User: An isoleucine on one of the target's strands offers both a hydrophobic side chain and a backbone open to pairing. The target is a bacterial type II toxin-antitoxin system RelE/ParE family toxin, and the binder is a 94-residue minibinder.

Target: MAYRVDISIPALADAEDAYFWVKHHSPTTAGDWYEGLLSAINSLENSPLRCPLAPENADVTLEVRQLLYGKRQQQYRVLFGIEYDDEAGEQIVRVYRIWHSARRKATAEDIKEGHVKQGP

Starting binder: MPLFIRNEEEVLELAKKELTPEEFAKELSKRLEEMAKKSGSSYPPLIYPYGSGKDEKSGKPEPSAVLVKSEDLNSERFLNFLKRVYKVLKKQLQ

Computed backbone of the complex, before any changes:
Amino acid sequence: MAYRVDISIPALADAEDAYFWVKHHSPTTAGDWYEGLLSAINSLENSPLRCPLAPENADVTLEVRQLLYGKRQQQYRVLFGIEYDDEAGEQIVRVYRIWHSARRKATAEDIKEGHVKQGP
Amino acid sequence: MPLFIRNEEEVLELAKKELTPEEFAKELSKRLEEMAKKSGSSYPPLIYPYGSGKDEKSGKPEPSAVLVKSEDLNSERFLNFLKRVYKVLKKQLQ
């Protein structure tokens, strides 16, 4: 059974940033590059556990995995985990962040940040 | 920006109408299919206020997008998911 793939709002913003960075660098291929990114993320619906644990796991309480997409200066890390959706009664893939591979490690806050937080 | 389909406001406006879950799912699926055709994207993300994750402090659902292929927008599985989204949104709008 395929997993539903959810993309967090911060990850969606990350994907937009990546698209525009790539478009500035490679304007005629950015569209195809972006469709490839979405295709790569969609592939997580099958066998997401094939992706290794991300280095961030040493510092966070969540099991975070990474999928690499792209090459050279256009390589990005799709940081995701498998979460239980209580409402649907099923496990899903949730994409937390989509960061350039040269970027620092994500913190626990970065993984959770970008939700509209509501007070305690 | 033409490669991202941001439809959270449209989804909320549709959820305010007096629709059955079936009507909501079919109409939203149709709009997502139209958006995918206009953008040329195979993957029109759906942004909605109900997400799979929960904010640890509030316990409320976090917004997220669901990634689905345009060819699967009319699948029974996706339509059933959209019906569930509608029920959650109706609760939040009360």

How do they meet?

Advisor: Every complex here is a model, and every binding outcome a prediction, not a measurement. That isoleucine is target I7. The binder's third strand pairs with it and target V5, while other parts of the binder reach the neighboring helices. Residues not marked as the target's belong to the binder.

User: What does Y43R+S52I do?

Advisor: It is predicted to bind far worse than the start. Y43, on the first strand, lies against target L38, S39 and N42, and S52, on the second, hydrogen-bonds to target D6. The variant has no reliable pose, so the two edits' effects cannot be separated.

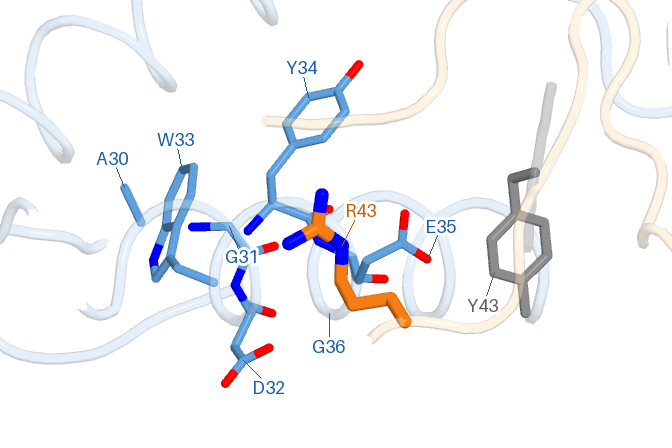
Y43R overlaid on the earlier pose near target Y34 and E35, with the old side chain gray, the new orange and target residues blue. Each close-up shows one of several predicted models, with close polar atoms joined by dashes; some don't hold up in repeat predictions, and the text doesn't count them.

User: And L67R, on the third strand?

Advisor: The predicted effect is strongly negative. L67 pairs its backbone with target V5 and nestles among target V5, I7, L38, I41 and N42. With arginine, no dependable pose emerges, probably because this largely hydrophobic patch cannot accommodate a charge.

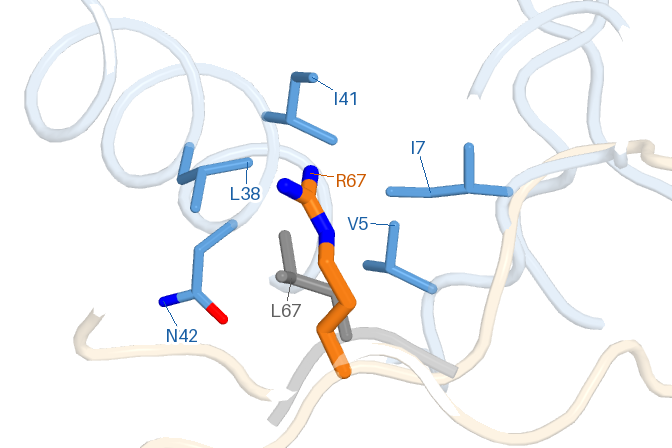
L67R overlaid on the earlier pose, with target V5, I7, L38, I41 and N42.

User: What about E62G+S64K, on that same strand?

Advisor: It ranks worse than the start. E62 loses its salt bridge to target R94, and position 64, previously in only slight contact, now brings a positive charge near that arginine. The pose shifts. Repulsion is a plausible contributor, though neither edit is isolated.

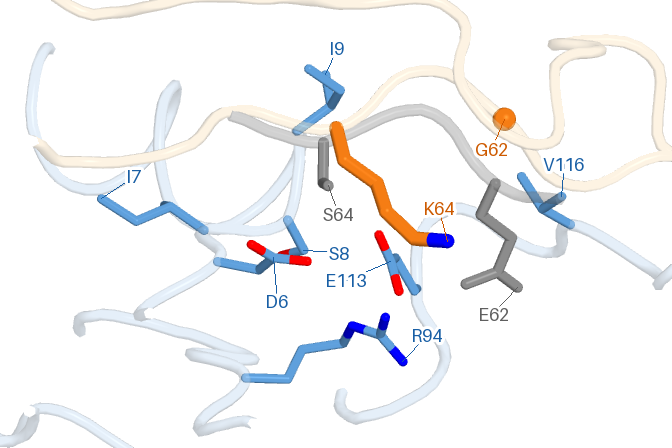
E62G+S64K, with target D6, R94 and V116.

User: How does E62Y fare?

Advisor: It is expected to be a stronger binder and becomes the running best. The bridge to target R94 disappears, as does one between E56 and target K112, but the tyrosine rests against target E113 and G114, and A65 gains contact with target I7. The added packing apparently outweighs the lost charge pairs.

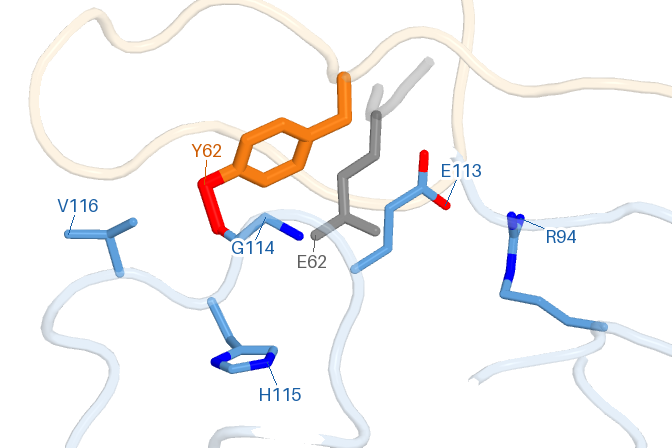
E62Y, with target R94, E113 and G114.

User: What happens when V85T is added?

Advisor: The edit is computed to be unfavorable. Neither side chain at this third-helix position steadily touches the target, yet Y62, A65 and L67 lose contact with target G114, I7 and L38, respectively. A polar group may disturb the binder's own packing.

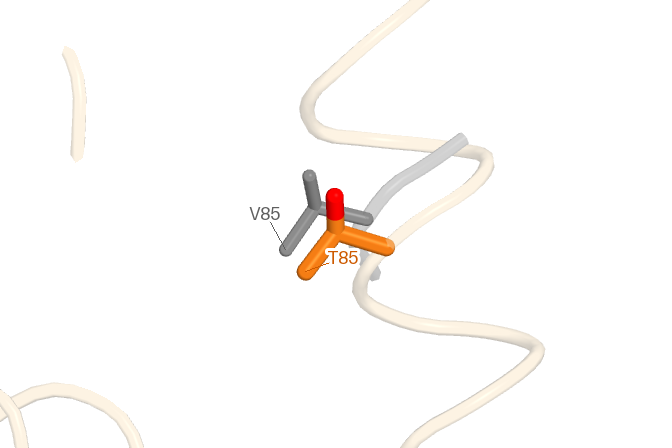
V85T, with no target residue near enough to draw.

User: And M35Q+G51P+S52G?

Advisor: This ranks worse than the running best. Position 35, in the second helix, stays off the interface. The loop proline only grazes target D6 and R94, while glycine removes the hydrogen bond S52 makes to target R94 in the running best. Y62 also leaves target G114. No single edit can be blamed.

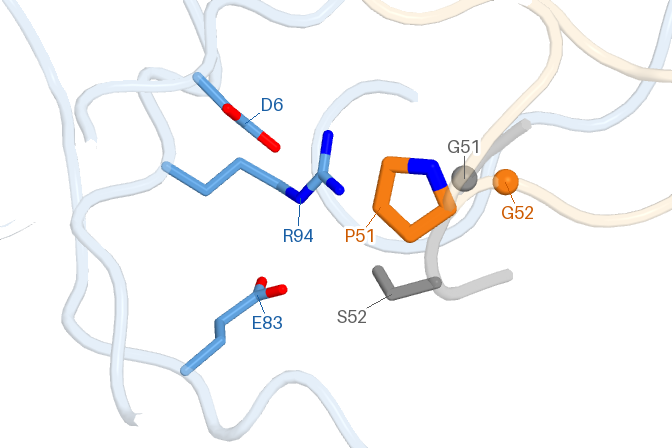
G51P+S52G, with target D6, E83 and R94.

User: What about S42A+V88L?

Advisor: A weaker binder is expected. Loop position 42 keeps its backbone hydrogen bond to target E35, and position 88, in the third helix, still meets target E87. Elsewhere, I47 and A65 lose contact with target L12 and I7, but the edited residues' own contacts don't explain the decline.

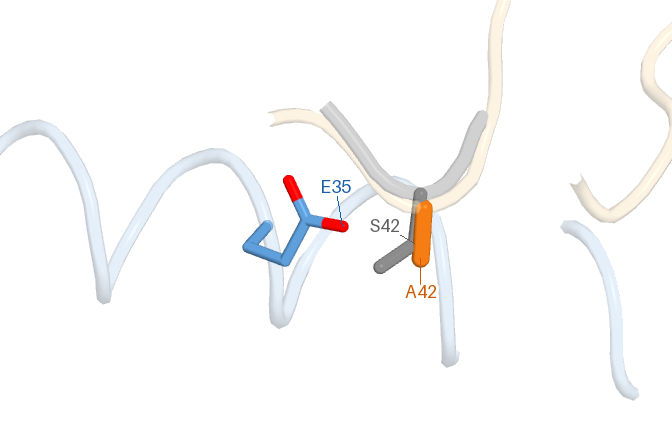
S42A, with target E35.

User: How about Y62G+F81R?

Advisor: It is predicted to bind much worse. Glycine gives up the ring's contact with target E113 and G114. In the third helix, F81 lies along target R4, whereas arginine, carrying the same charge as that neighbor, hardly reaches it. The pose moves, and either lost ring could matter.

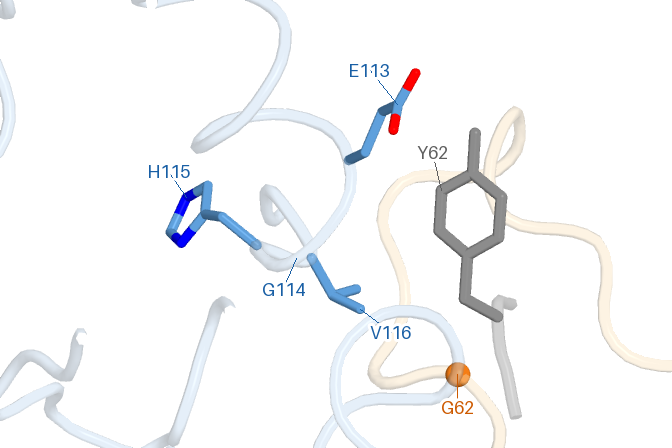
Y62G, with target E113, G114 and H115.

User: And K26E+P44V+S52G?

Advisor: The predicted effect is positive, making this the running best. Positions 26, in the second helix, and 44, in the first strand, have no steady target contact before or after, and G52 only brushes target R94. Meanwhile P2 replaces L3 against target Y19 and Y34, and F4 gains target Y19. The benefit may be indirect. S52G also appears in a weaker variant, so its own effect is unclear.

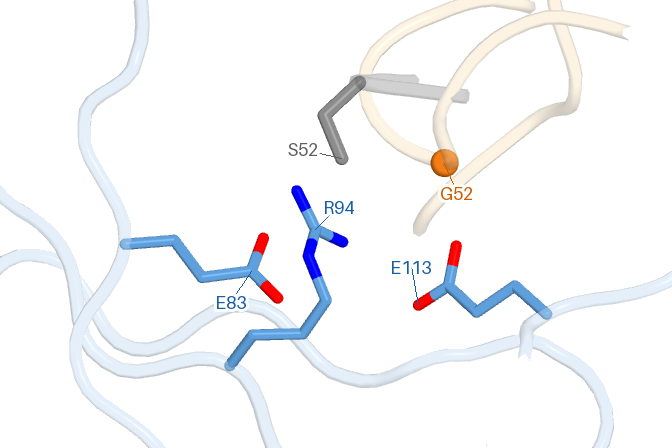
S52G, with target E83, R94 and E113.

User: What does F4L+A65I do from there?

Advisor: It ranks far worse. F4, in the N-terminal loop, spreads over target E16, Y19, F20 and Y34, while leucine merely skims target E16. On the third strand, I65 keeps the backbone pairing with target I7 and touches target I9 and L12, but I47 loses target I9. Crowding and the lost ring are both possible causes.

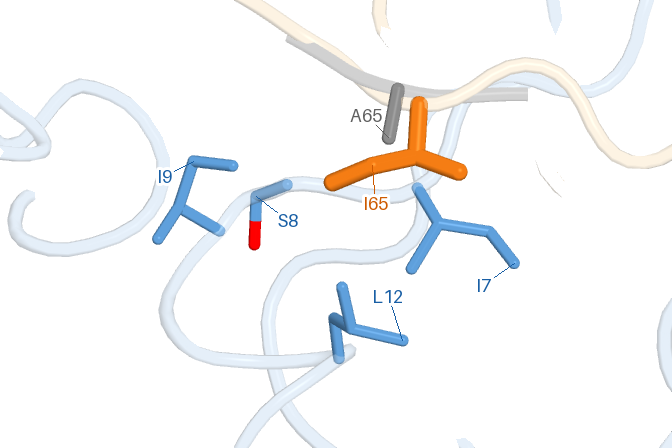
A65I, with target I7, I9 and L12.

User: What about Y48D, on the first strand?

Advisor: The predicted effect is about neutral, and the running best stands. Y48 hydrogen-bonds to target R4 and D6, while aspartate makes no steady contact. Those bonds seem dispensable, perhaps because water can satisfy exposed polar groups similarly well.

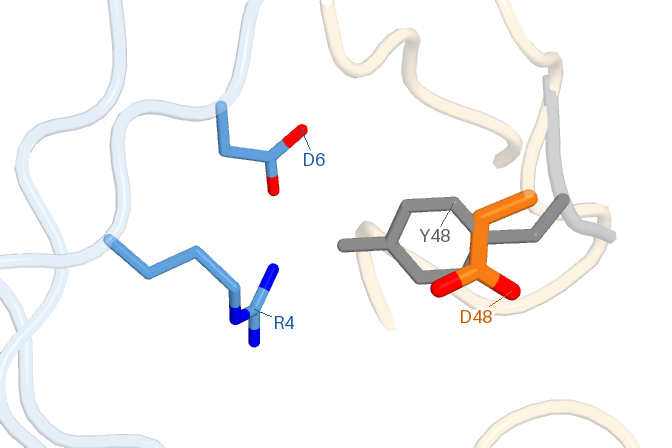
Y48D, with target R4 and D6.

User: And K69W?

Advisor: That edit is computed to be unfavorable. K69, on the third strand, only brushes target N42. Tryptophan settles against target S39, but Y43 loses contact with target N42, suggesting that the large ring intrudes on the tyrosine's place.

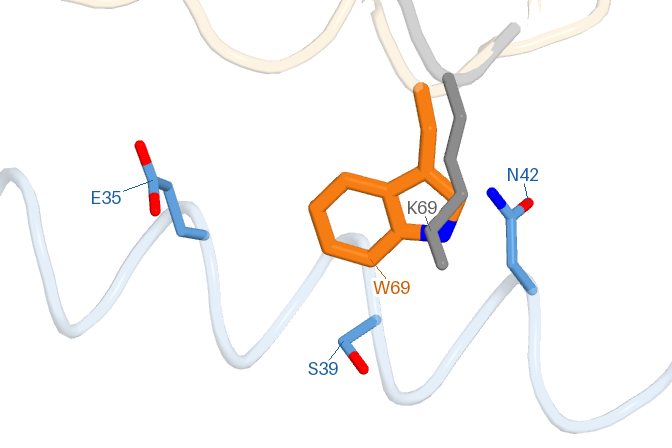
K69W, with target E35, S39 and N42.

User: How does P2G+A65E fare?

Advisor: It is expected to be a much weaker binder. P2, in the N-terminal loop, sits against target Y19 and Y34, and A65 pairs with target I7. The variant cannot be placed with confidence. Glycine may loosen the loop, and glutamate would put a charge beside hydrophobic side chains.

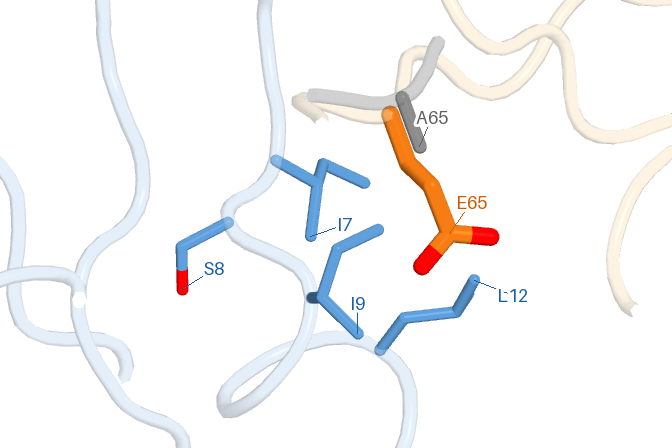
A65E overlaid on the earlier pose, with target I7, I9 and L12.

User: What about E9S+S64V+A65Y?

Advisor: The predicted effect is large and negative. Position 9, in the first helix, stays off the interface. V64 touches target D6 but cannot make serine's hydrogen bonds to target D6, R94 and the I7 backbone. Y65 keeps the strand pairing and meets target I7 and L12, while I47 again loses target I9. Lost polar bonds, crowding or both could be responsible.

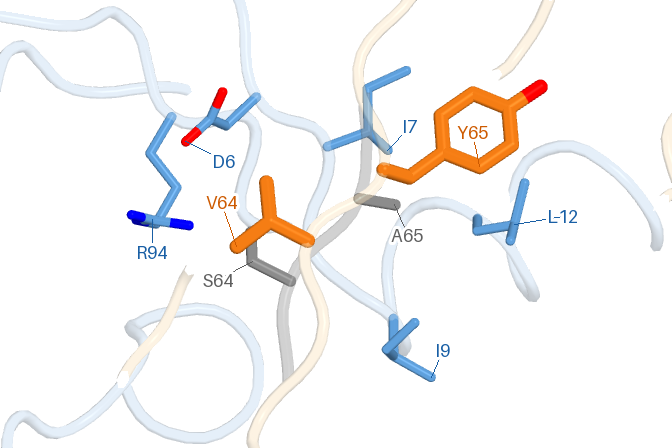
S64V+A65Y, with target D6, I7, L12 and R94.

User: And P2K+I47A+R84K?

Advisor: It ranks far worse. P2 loses target Y19 and Y34, first-strand I47 loses target I9 and L12, and third-helix R84 leaves target A88 and the like-charged target R4. None of the replacements makes steady contact, and the pose shifts. Lost hydrophobic packing is a likely cause, though no edit is isolated.

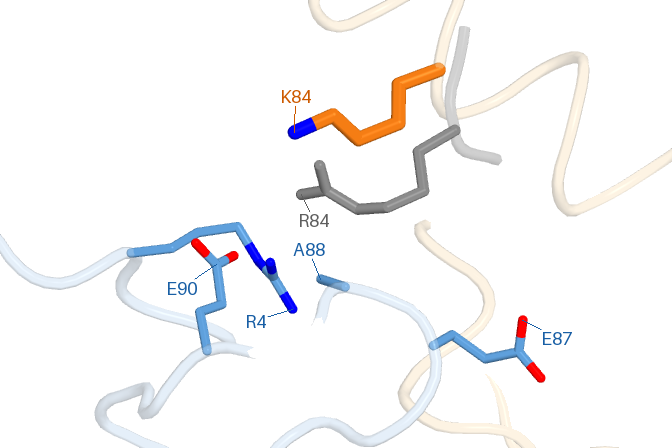
R84K, with target R4, E87 and A88.

User: What does G53L+L67I do?

Advisor: It ranks about level with the running best and is not kept. Leucine gives second-strand position 53 a new contact with target R94. I67 retains target I7 and adds target L12, L38 and a backbone hydrogen bond to target N42. Unlike arginine, isoleucine appears to suit this hydrophobic patch, although the extra contacts bring no net gain.

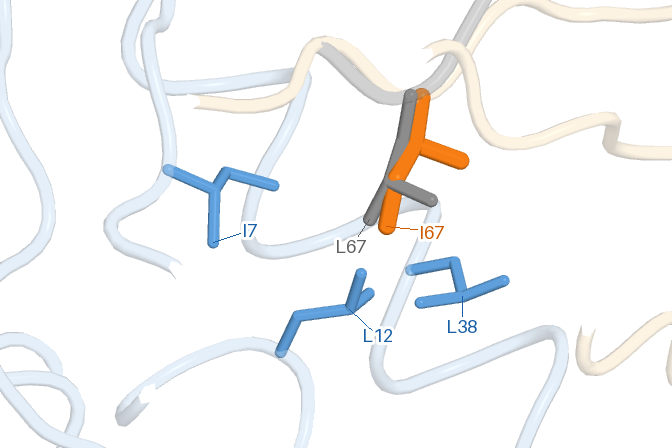
L67I, with target I7, L12 and L38.

User: How about R6Y+V88E?

Advisor: Binding is predicted to stay about the same, so the running best holds. Loop residue R6 gives up target L12 and a salt bridge to target E16, and V88 gives up target E87. Neither replacement makes steady contact, and F4 loses target Y19 and F20. New contacts, including P45 against target L12, may compensate.

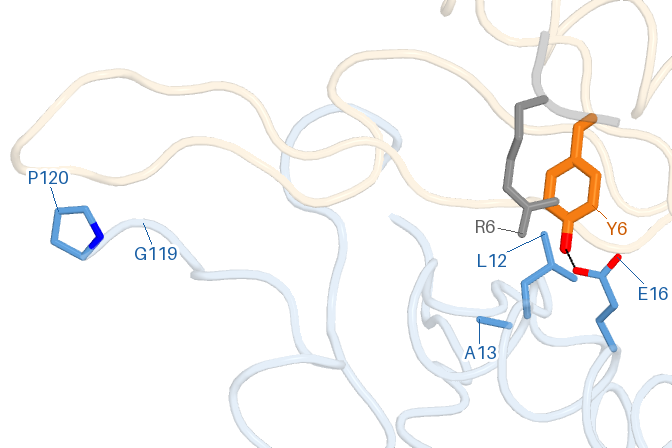
R6Y, with target L12, A13 and E16.

User: And Y62W?

Advisor: The edit is computed to be roughly neutral and is not carried forward. Tyrosine now lies on target G114 and H115, while tryptophan extends along target H115 through Q118. This C-terminal stretch seems to accept either ring.

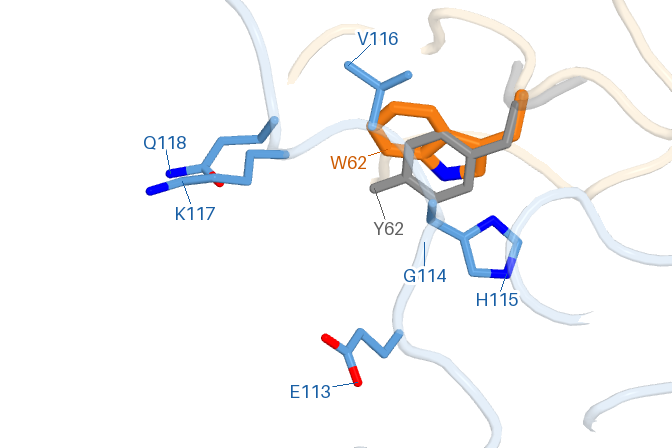
Y62W, with target G114, H115, V116, K117 and Q118.

User: What about F4Y+S58T?

Advisor: It is predicted to bind better and becomes the running best. Y4 moves from phenylalanine's place on target E16, Y19, F20 and Y34 to target L12, and R6 loses its contacts there and with target E16. Loop position 58 stays off the interface. Y43 gains a hydrogen bond to target S39, A65 meets target L12, and L67 regains backbone pairing with target V5. The ring's move may help the strand settle, though S58T could contribute.

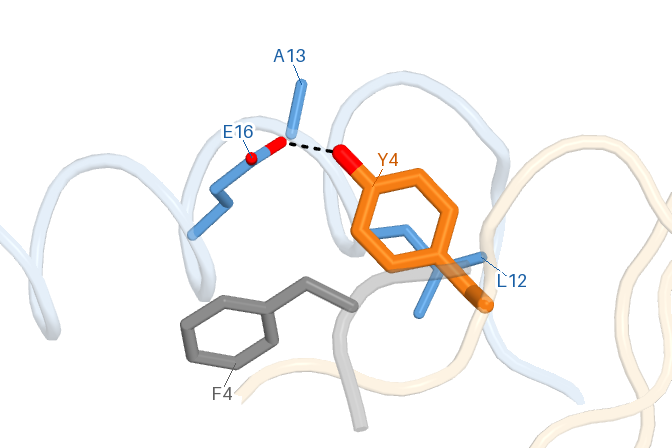
F4Y, with the old binder overlaid on the new pose beside target L12, A13 and E16.

User: Which design is best overall?

Advisor: That last variant, carrying F4Y+K26E+P44V+S52G+S58T+E62Y. It is expected to be a far stronger binder than the start, and its interface is modeled with confidence.

Final binder: MPLYIRNEEEVLELAKKELTPEEFAEELSKRLEEMAKKSGSSYVPLIYPYGGGKDEKTGKPYPSAVLVKSEDLNSERFLNFLKRVYKVLKKQLQ

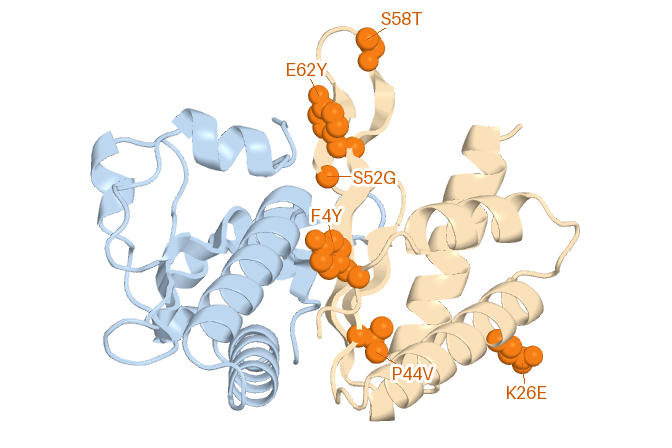
The final complex, with the target pale blue, the binder pale orange and side chains differing from the start as orange spheres.

User: So what does this target want from a binder?

Advisor: The predictions favor a strand that pairs with target V5 and I7 through positions 67 and 65, surrounded by hydrophobic packing. Position 67 suits leucine and appears to accept isoleucine. Position 62 favors an aromatic ring against the target's C-terminal stretch, the only gain traced to a single edit.

Evidence from combined edits suggests keeping alanine at 65, a small hydrogen-bonding residue at 64 beside target D6 and R94, and isoleucine at 47 over target I9 and L12. It likewise supports proline at 2 against target Y19 and Y34, and rings at 4, 43 and 81, facing target L12, L38 and R4 in the final model.

The predictions disfavor arginine at 67, tryptophan at 69 and threonine at 85, and less certainly bulk or charge at 65 and positive charges facing target R4 or R94. Salt bridges and the hydrogen bonds from Y48 appear expendable, while extra contacts alone do not ensure better predicted binding.